# Side-chain swaps in an antibody Fv against a Helcococcus ATPase domain protein

The target was a histidine kinase/HSP90-like ATPase domain-containing protein from Helcococcus.

Target sequence: MDNIKIDLPSNPQYLQMLRLSTASIANKVGFDIDKVEDVKVVVSEIFTYLLPDNDRILVNFDLSEKGLSICFVRNKIEKEEGLNDANFEIKKQILLYLSDDLQLEDEKITVIINKE

Starting Fv, numbered sequentially along each chain: VH: EVQLVESGGGLVQPGGSLRLSCAASGFTSSFKGMHWVRQAPGKGLEWVASIISRNRKTYYADSVKGRFTISADTSKNTAYLQMNSLRAEDTAVYYCARVVIYEGSTVTLEYWGQGTLVTVSS VL: DIQMTQSPSSLSASVGDRVTITCRASQSVYYTLAWYQQKPGKAPKLLIYSASSLGSGVPSRFSGSRSGTDFTLTISSLQPEDFATYYCQQSLNPPFTFGQGTKVEIK

Computed backbone of the complex, before any changes:
Amino acid sequence: MDNIKIDLPSNPQYLQMLRLSTASIANKVGFDIDKVEDVKVVVSEIFTYLLPDNDRILVNFDLSEKGLSICFVRNKIEKEEGLNDANFEIKKQILLYLSDDLQLEDEKITVIINKE
Amino acid sequence: EVQLVESGGGLVQPGGSLRLSCAASGFTSSFKGMHWVRQAPGKGLEWVASIISRNRKTYYADSVKGRFTISADTSKNTAYLQMNSLRAEDTAVYYCARVVIYEGSTVTLEYWGQGTLVTVSS
Amino acid sequence: DIQMTQSPSSLSASVGDRVTITCRASQSVYYTLAWYQQKPGKAPKLLIYSASSLGSGVPSRFSGSRSGTDFTLTISSLQPEDFATYYCQQSLNPPFTFGQGTKVEIK
Repeated sequence: MDNIKIDLPSNPQYLQMLRLSTASIANKVGFDIDKVEDVKVVVSEIFTYLLPDNDRILVNFDLSEKGLSICFVRNKIEKEEGLNDANFEIKKQILLYLSDDLQLEDEKITVIINKE
Repeated sequence: EVQLVESGGGLVQPGGSLRLSCAASGFTSSFKGMHWVRQAPGKGLEWVASIISRNRKTYYADSVKGRFTISADTSKNTAYLQMNSLRAEDTAVYYCARVVIYEGSTVTLEYWGQGTLVTVSS
Repeated sequence: DIQMTQSPSSLSASVGDRVTITCRASQSVYYTLAWYQQKPGKAPKLLIYSASSLGSGVPSRFSGSRSGTDFTLTISSLQPEDFATYYCQQSLNPPFTFGQGTKVEIK
């Protein structure tokens, strides 16, 4: 199974590059056009959530016959009230609709999207 | 033309059961989520239940928890509401509403069916 | 549970009037607020999503805004077809509660 890592500076200008790369990867997995768009939305929501609190954004794609596992590495969660934490509750709702599994850990966010 | 059509409503005695269906047609993709919202005669809208298609997670209003079950058959693009132990206060028009996800936004109920009337009366 | 309180319960206005309807959440729902229009005997229709975004095909005389937990639907120039009941709904957490509704009557 293929593993693809994309390591980007934490800067909004790279969002489109990540979206295009994600679309290419989703096509390689065999997702239809609707699922390709879903995966692009998932990646965009997580990328934009991570921008303020990270210097770099590392995205790890694991491709398989079942689908796609996408892992974003992040800085460990700090106990600090901020608009980004509040906005994640909203983004989490979106992610729950577009993914088969969402795993939130202190140092990473993992989303699983299956082909079926 | 996109359309949601509810069916299965009718007159039933207290303690009875009904199964509502919400069939979607004209959409290019399967629904990501479906909600049931009801409206008692002369009253406002009340959210009843919702289902997330991909992981089958369900949510219910307290007033129906344990009595109603929402489900989906994505291969038929149809959602269901199984209503058991019906009470007079369940009398309402039942609408289904389809979730739409906007990038950078929240979950939205953009498409609604015409409603189906459920009357619970002796 | 998050309660949504609308005011007023009803209002009467003339064609051309500016109409304002408010909805208050009992706790923060951020921008996860939608407005729906319902005409007698019809299903609800989405007007505003995400507090201020205009729904598809919705006339520009409708607008929404947010100040903290207070949300406002504005009709800048009331038209005869705007006679309806308006509902807000929060979509942050279940139960996804509606406000009790505001009936707008044309004088």

All structures and changes in binding described here were predicted, not measured.

## Heavy-chain Gly33 to Leu, Glu103 to Tyr and Gly104 to Tyr

The first variant put leucine in place of heavy-chain Gly33 and tyrosines in place of Glu103 and Gly104. Predicted binding was far worse, and no reliable pose emerged.

Glu103, in CDR-H3, had formed a salt bridge with the target's Arg19, hydrogen-bonded to Ser44 and rested against Val41. The Gly104 backbone had bonded to the target's Glu45, while Gly33 grazed Tyr97. Lost charge or added bulk could have been responsible, and the starting design remained the parent.

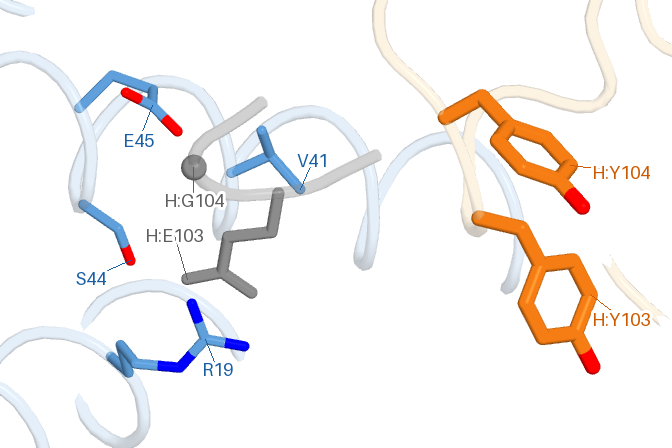
Tyrosines at heavy-chain 103 and 104, laid onto the parent's pose near target Arg19, Val41, Ser44 and Glu45, with old side chains gray, new ones orange and target residues blue. The close-ups each come from a single predicted structure, whose polar contacts are dashed; the description keeps to bonds found in a majority of the models.

## Heavy-chain Met34 to Ser and Ile52 to Asn, light-chain Val29 to Ile

Serine went in place of heavy-chain Met34, asparagine in place of heavy-chain Ile52 and isoleucine in place of light-chain Val29. The modelled interface became stronger, and this variant became the parent.

Ile52, in CDR-H2, had lain against the target's Leu96 and Tyr97. Asparagine kept the Tyr97 contact and hydrogen-bonded to the Leu96 backbone. The other swapped positions had no lasting target contact, but heavy-chain Ser30 gained hydrogen bonds to the target's Asp34, and heavy-chain Lys32 a salt bridge to it. No single swap could be credited.

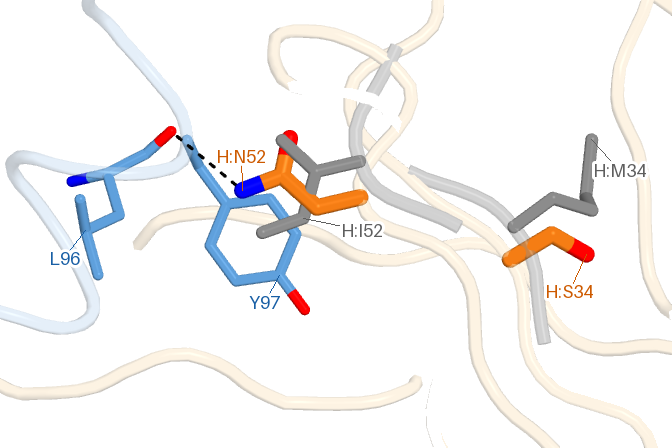
Heavy-chain Asn52 and Ser34, shown with target Leu96 and Tyr97.

## Heavy-chain Gly33 to Arg, Ile51 to Leu and Asn52 to Tyr

Next came arginine in place of heavy-chain Gly33, leucine in place of Ile51 and tyrosine in place of Asn52. In the model, the variant was far worse at binding and had no dependable pose, so the parent stayed.

Gly33 and Ile51 had only brushed the target's Tyr97, and Asn52 had supplied the bond to Leu96. As in the first variant, Gly33 had been enlarged, suggesting little room there, though the accompanying swaps clouded that inference.

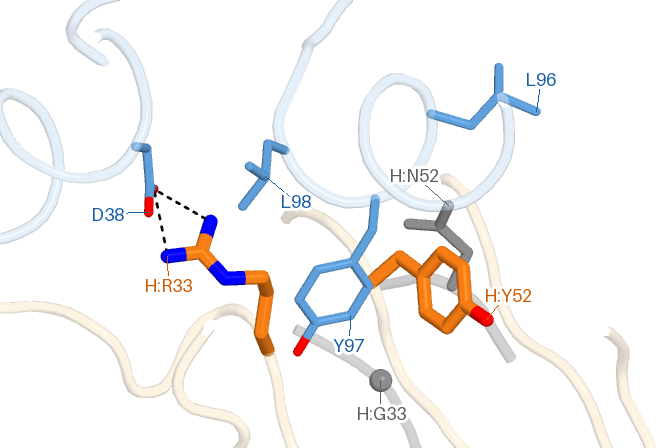
Heavy-chain Tyr52 and Arg33 with target Asp38, Leu96, Tyr97 and Leu98.

## Heavy-chain Gly104 to Ser, light-chain Leu92 to Arg

This variant had serine in place of heavy-chain Gly104 and arginine in place of light-chain Leu92. Predicted affinity was much lower, and neither swap was kept.

Ser104 retained the backbone bond to the target's Glu45 and added a side-chain bond. Arg92 retained the backbone bond to the target's Gln93. Heavy-chain Val107 lost touch with the target's Ile94, but the contacts hardly explained so large a drop.

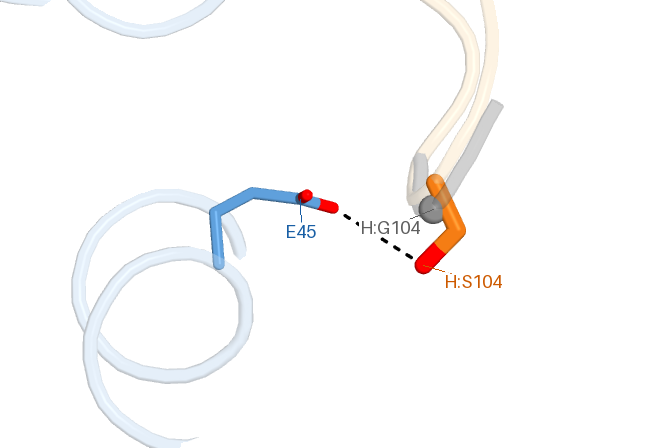
Serine in place of heavy-chain Gly104, beside target Glu45.

## Heavy-chain Thr106 to Gly and Glu110 to Ala

Glycine was put in place of heavy-chain Thr106 and alanine in place of Glu110. Together they tightened predicted binding and were carried into the new parent.

Position 106 skimmed the target's Ile90 and Ile94 before and after, and 110 made no persistent contact. The changes came in the light chain, where Tyr30 and Leu92 settled against the target's Glu89, Thr32 left Ile90, and Leu92 lost its bond to Gln93. Perhaps CDR-H3 sat differently, or shedding a negative charge suited this acidic target.

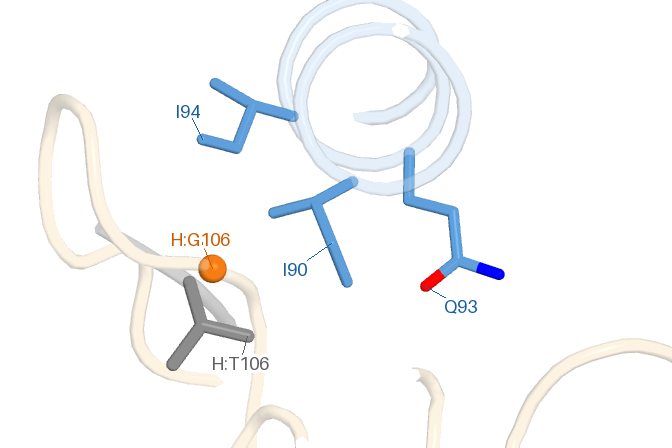
Glycine in place of heavy-chain Thr106, near target Ile90, Gln93 and Ile94.

## Heavy-chain Asn52 to Arg

With arginine in place of heavy-chain Asn52, predicted binding was about the same, and the parent was retained.

Arginine gave up the bond to the target's Leu96 backbone and leaned on Leu96 and Tyr97, while heavy-chain His35 gained a hydrogen bond to Tyr97. The asparagine's bond was apparently replaceable.

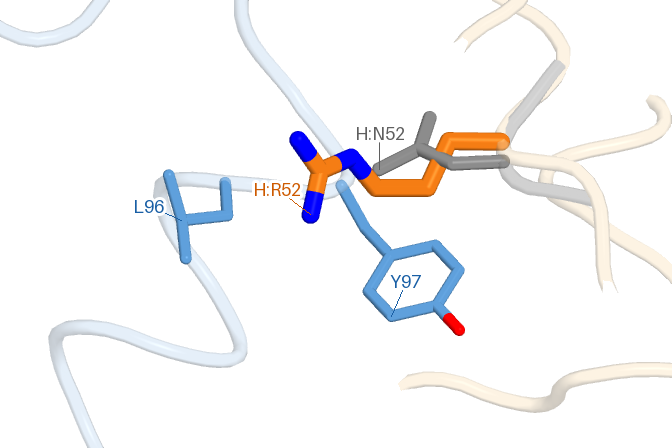
Arginine in place of heavy-chain Asn52, with target Leu96 and Tyr97.

## Heavy-chain Thr108 to Val

Valine in place of heavy-chain Thr108 left the modelled interface neither stronger nor weaker, and it was not adopted.

Neither of these similarly shaped residues engaged the target consistently. Heavy-chain Arg54 picked up a contact with the target's Lys35, to no evident benefit.

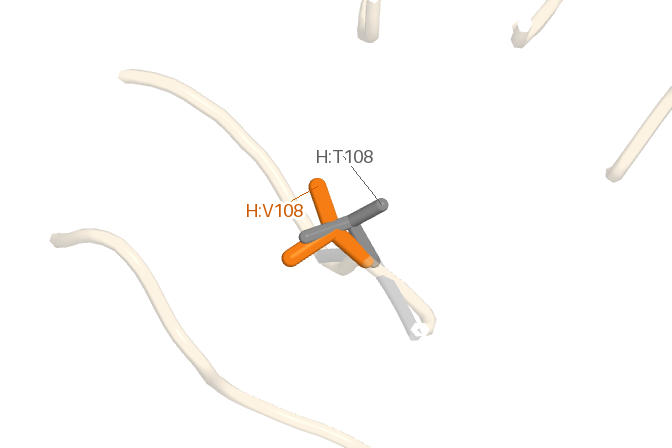
Valine in place of heavy-chain Thr108, with no target residue near enough to draw.

## Heavy-chain Ile101 to Leu and Val107 to Gly

Leucine in place of heavy-chain Ile101 was paired with glycine in place of Val107. In the model this left a far poorer binder, and the parent stood.

Ile101 had covered the target's Ile94, Tyr97 and Leu98, but leucine missed Ile94. Val107 had lain across Gln93, Ile94 and Tyr97, whereas glycine offered only a backbone bond to Gln93. Heavy-chain Glu103 also lost the target's Val41 and Ser44. Uncovering the hydrophobic helix face probably cost more than the new contacts, including some from the light chain, returned.

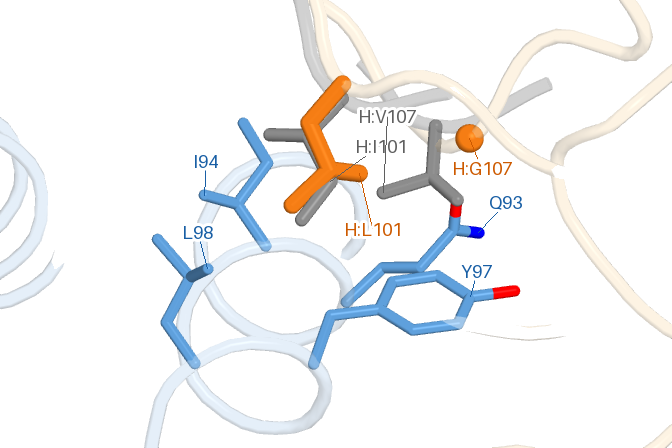
Heavy-chain Leu101 and Gly107 with target Gln93, Ile94, Tyr97 and Leu98.

## Heavy-chain Ile101 to Val

Valine in place of heavy-chain Ile101 raised predicted affinity, and this variant became the parent.

Valine kept the target's Ile94 and Leu98 and let go of Tyr97, which heavy-chain Val99 and Val107 still covered. This swap was made alone, so the gain was its own. A shorter side chain, still branched at the beta carbon, may have fitted the helix more comfortably.

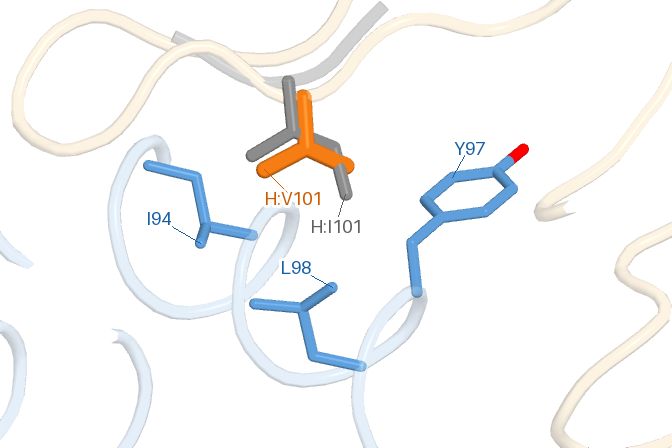
Valine in place of heavy-chain Ile101, with target Ile94, Tyr97 and Leu98.

## Heavy-chain Asn52 to Pro

Introduced into that parent, proline in place of heavy-chain Asn52 roughly preserved predicted binding. Asparagine was kept.

Proline lay against the target's Leu96 and Tyr97 without the hydrogen bond. Heavy-chain His35 bonded to Tyr97, and heavy-chain Asn55 touched Leu96 and made a backbone bond with the target's Ser99. These gains seemed to offset contacts lost by heavy-chain Arg54 and light-chain Tyr30 and Tyr31.

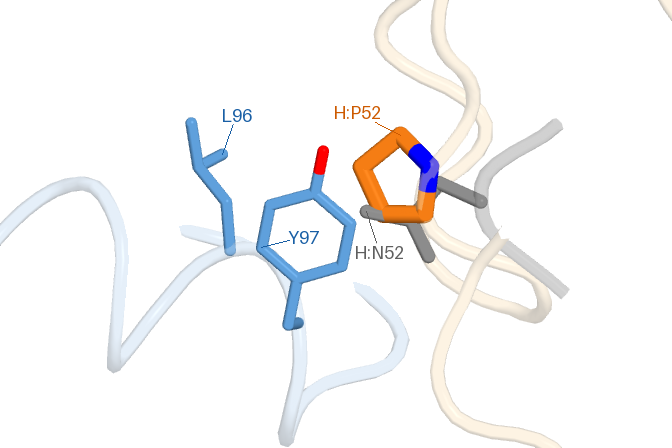
Proline in place of heavy-chain Asn52, with target Leu96 and Tyr97.

## Heavy-chain Asn52 to Leu, Glu103 to Pro and Val107 to Pro

This variant combined leucine in place of heavy-chain Asn52 with prolines in place of Glu103 and Val107. Predicted binding was far worse, so the parent was unchanged.

Leu52 touched the target's Leu96 and Tyr97, much as the tolerated arginine and proline had, making CDR-H3 the likelier problem. Pro103 lost the salt bridge to the target's Arg19 and only grazed Val41 and Glu45. Pro107 kept Tyr97 but lost Gln93 and Ile94. The prolines may also have distorted the loop.

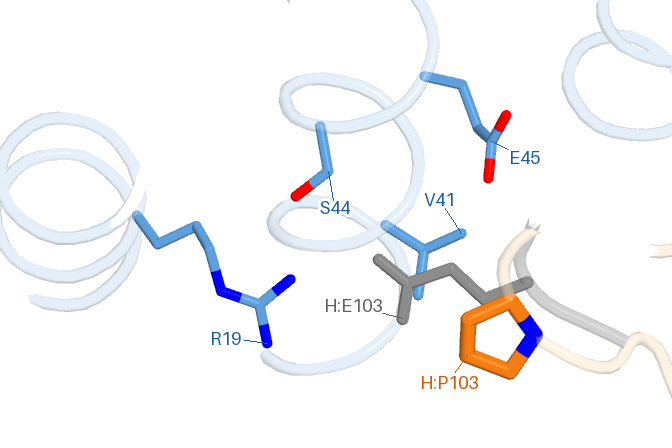
Proline in place of heavy-chain Glu103, with target Arg19, Val41, Ser44 and Glu45.

## Heavy-chain Ser105 to Leu, light-chain Pro94 to Ser

With leucine in place of heavy-chain Ser105 and serine in place of light-chain Pro94, the computed interface was about as strong as before. Neither went forward.

Leucine, like serine, only skirted the target's Ile90 and Ile94, so its extra hydrophobic surface apparently went unused. Light-chain position 94 had no sustained contact either way.

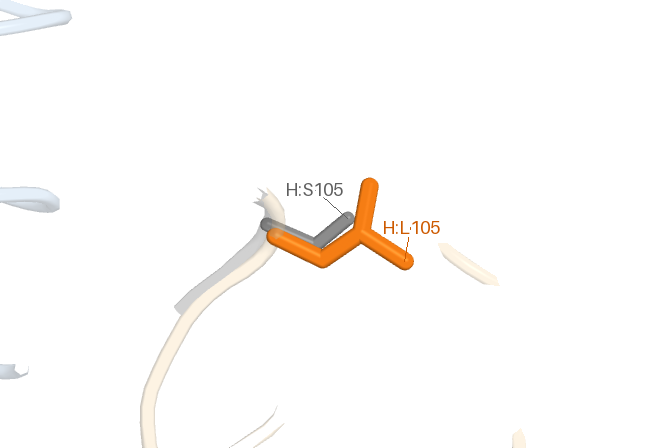
Leucine in place of heavy-chain Ser105, with no target residue within drawing range.

## Light-chain Asn93 to Ser

Serine in place of light-chain Asn93 left the Fv no better or worse at binding in the model, and the parent stayed.

Neither small polar residue held a contact with the target at this CDR-L3 position.

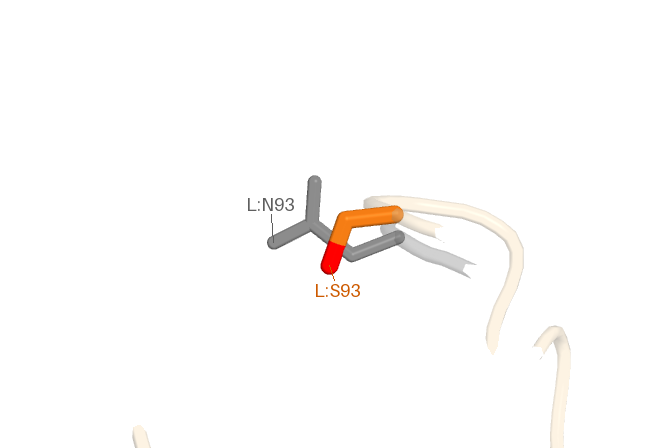
Serine in place of light-chain Asn93, with no target residue close enough to show.

## Heavy-chain Lys32 to Arg, Tyr102 to Phe and Glu103 to Leu

Arginine went in place of heavy-chain Lys32, phenylalanine in place of Tyr102 and leucine in place of Glu103. Predicted affinity fell sharply, and the swaps were dropped.

Arg32 kept the salt bridge to the target's Asp38 and the Leu98 contact, and added Tyr97. Position 102 still just brushed the target's Ile94. Leu103 stayed against the target's Val41 but could not pair with Arg19, and heavy-chain Val101 lost the target's Leu98. The missing salt bridge was the likeliest cause, though it was not isolated.

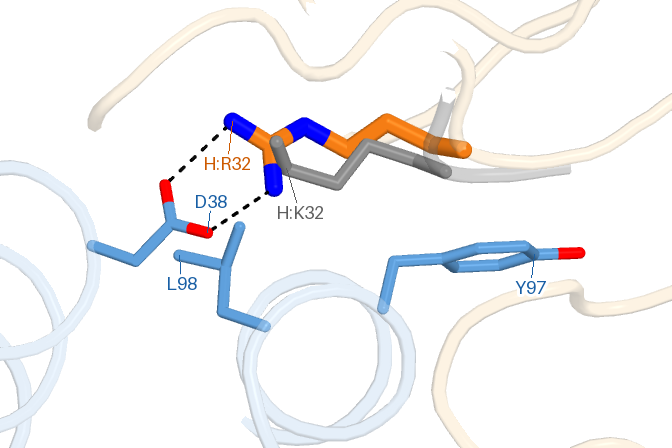
Arginine in place of heavy-chain Lys32, with target Asp38, Tyr97 and Leu98.

## Heavy-chain Ser29 to Asp and Gly106 to Phe, light-chain Tyr30 to Thr

Aspartate in place of heavy-chain Ser29, phenylalanine in place of heavy-chain Gly106 and threonine in place of light-chain Tyr30 loosened predicted binding. The parent was kept.

Phe106 took over the target's Gln93, Ile94 and Tyr97 as heavy-chain Val107 lost them, an exchange that covered nothing new. Asp29 lost serine's faint contact with the target's Asp34, possibly through repulsion. The shorter Thr30 reached the target's Ala86 but no longer Glu89.

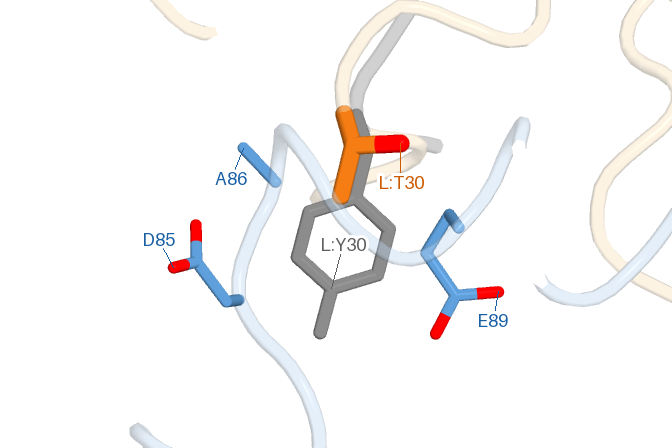
Threonine in place of light-chain Tyr30, with target Asp85, Ala86 and Glu89.

## The resulting design and what the target wants

The best design carried heavy-chain Ser34, Asn52, Val101, Gly106 and Ala110, with light-chain Ile29. It was predicted to bind far better than the starting Fv, with a confidently modelled interface.

Final sequence: VH: EVQLVESGGGLVQPGGSLRLSCAASGFTSSFKGSHWVRQAPGKGLEWVASINSRNRKTYYADSVKGRFTISADTSKNTAYLQMNSLRAEDTAVYYCARVVVYEGSGVTLAYWGQGTLVTVSS VL: DIQMTQSPSSLSASVGDRVTITCRASQSIYYTLAWYQQKPGKAPKLLIYSASSLGSGVPSRFSGSRSGTDFTLTISSLQPEDFATYYCQQSLNPPFTFGQGTKVEIK

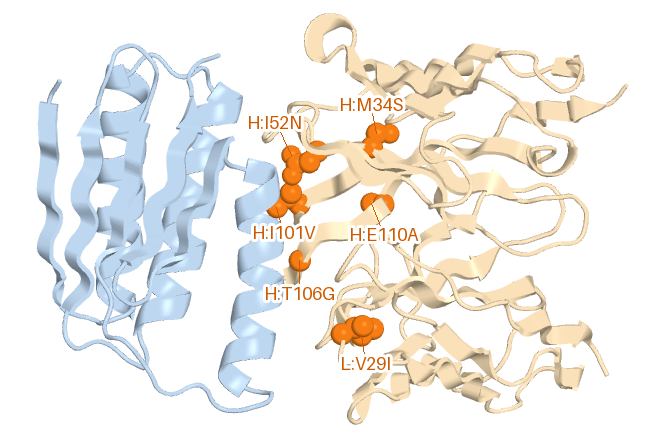
The final complex, with the target pale blue, the Fv pale orange and side chains that differ from the start as orange spheres.

The predictions favored compact hydrophobic side chains against the target's Ile94, Tyr97 and Leu98, supplied by valines at heavy-chain 99, 101 and 107. Valine at 101 was the only improvement traced to a single swap. Earlier along that helix, light-chain Tyr30, Tyr31 and Leu92 covered Ala86, Glu89 and Ile90, and the light-chain Ser91 backbone bonded to Gln93.

Around that patch, the models favored complementary charges: heavy-chain Lys32 and Arg54 for the target's Asp38, Arg54 also for Asp100, and heavy-chain Glu103 for Arg19, despite the nearby target Glu45. Heavy-chain position 52 was permissive, with asparagine, arginine and proline faring alike.

The predictions argued against removing the acid at heavy-chain 103, enlarging Gly33 or Gly104, and replacing or displacing Val107. Each of those changes came with other swaps, so these cautions remained inferences.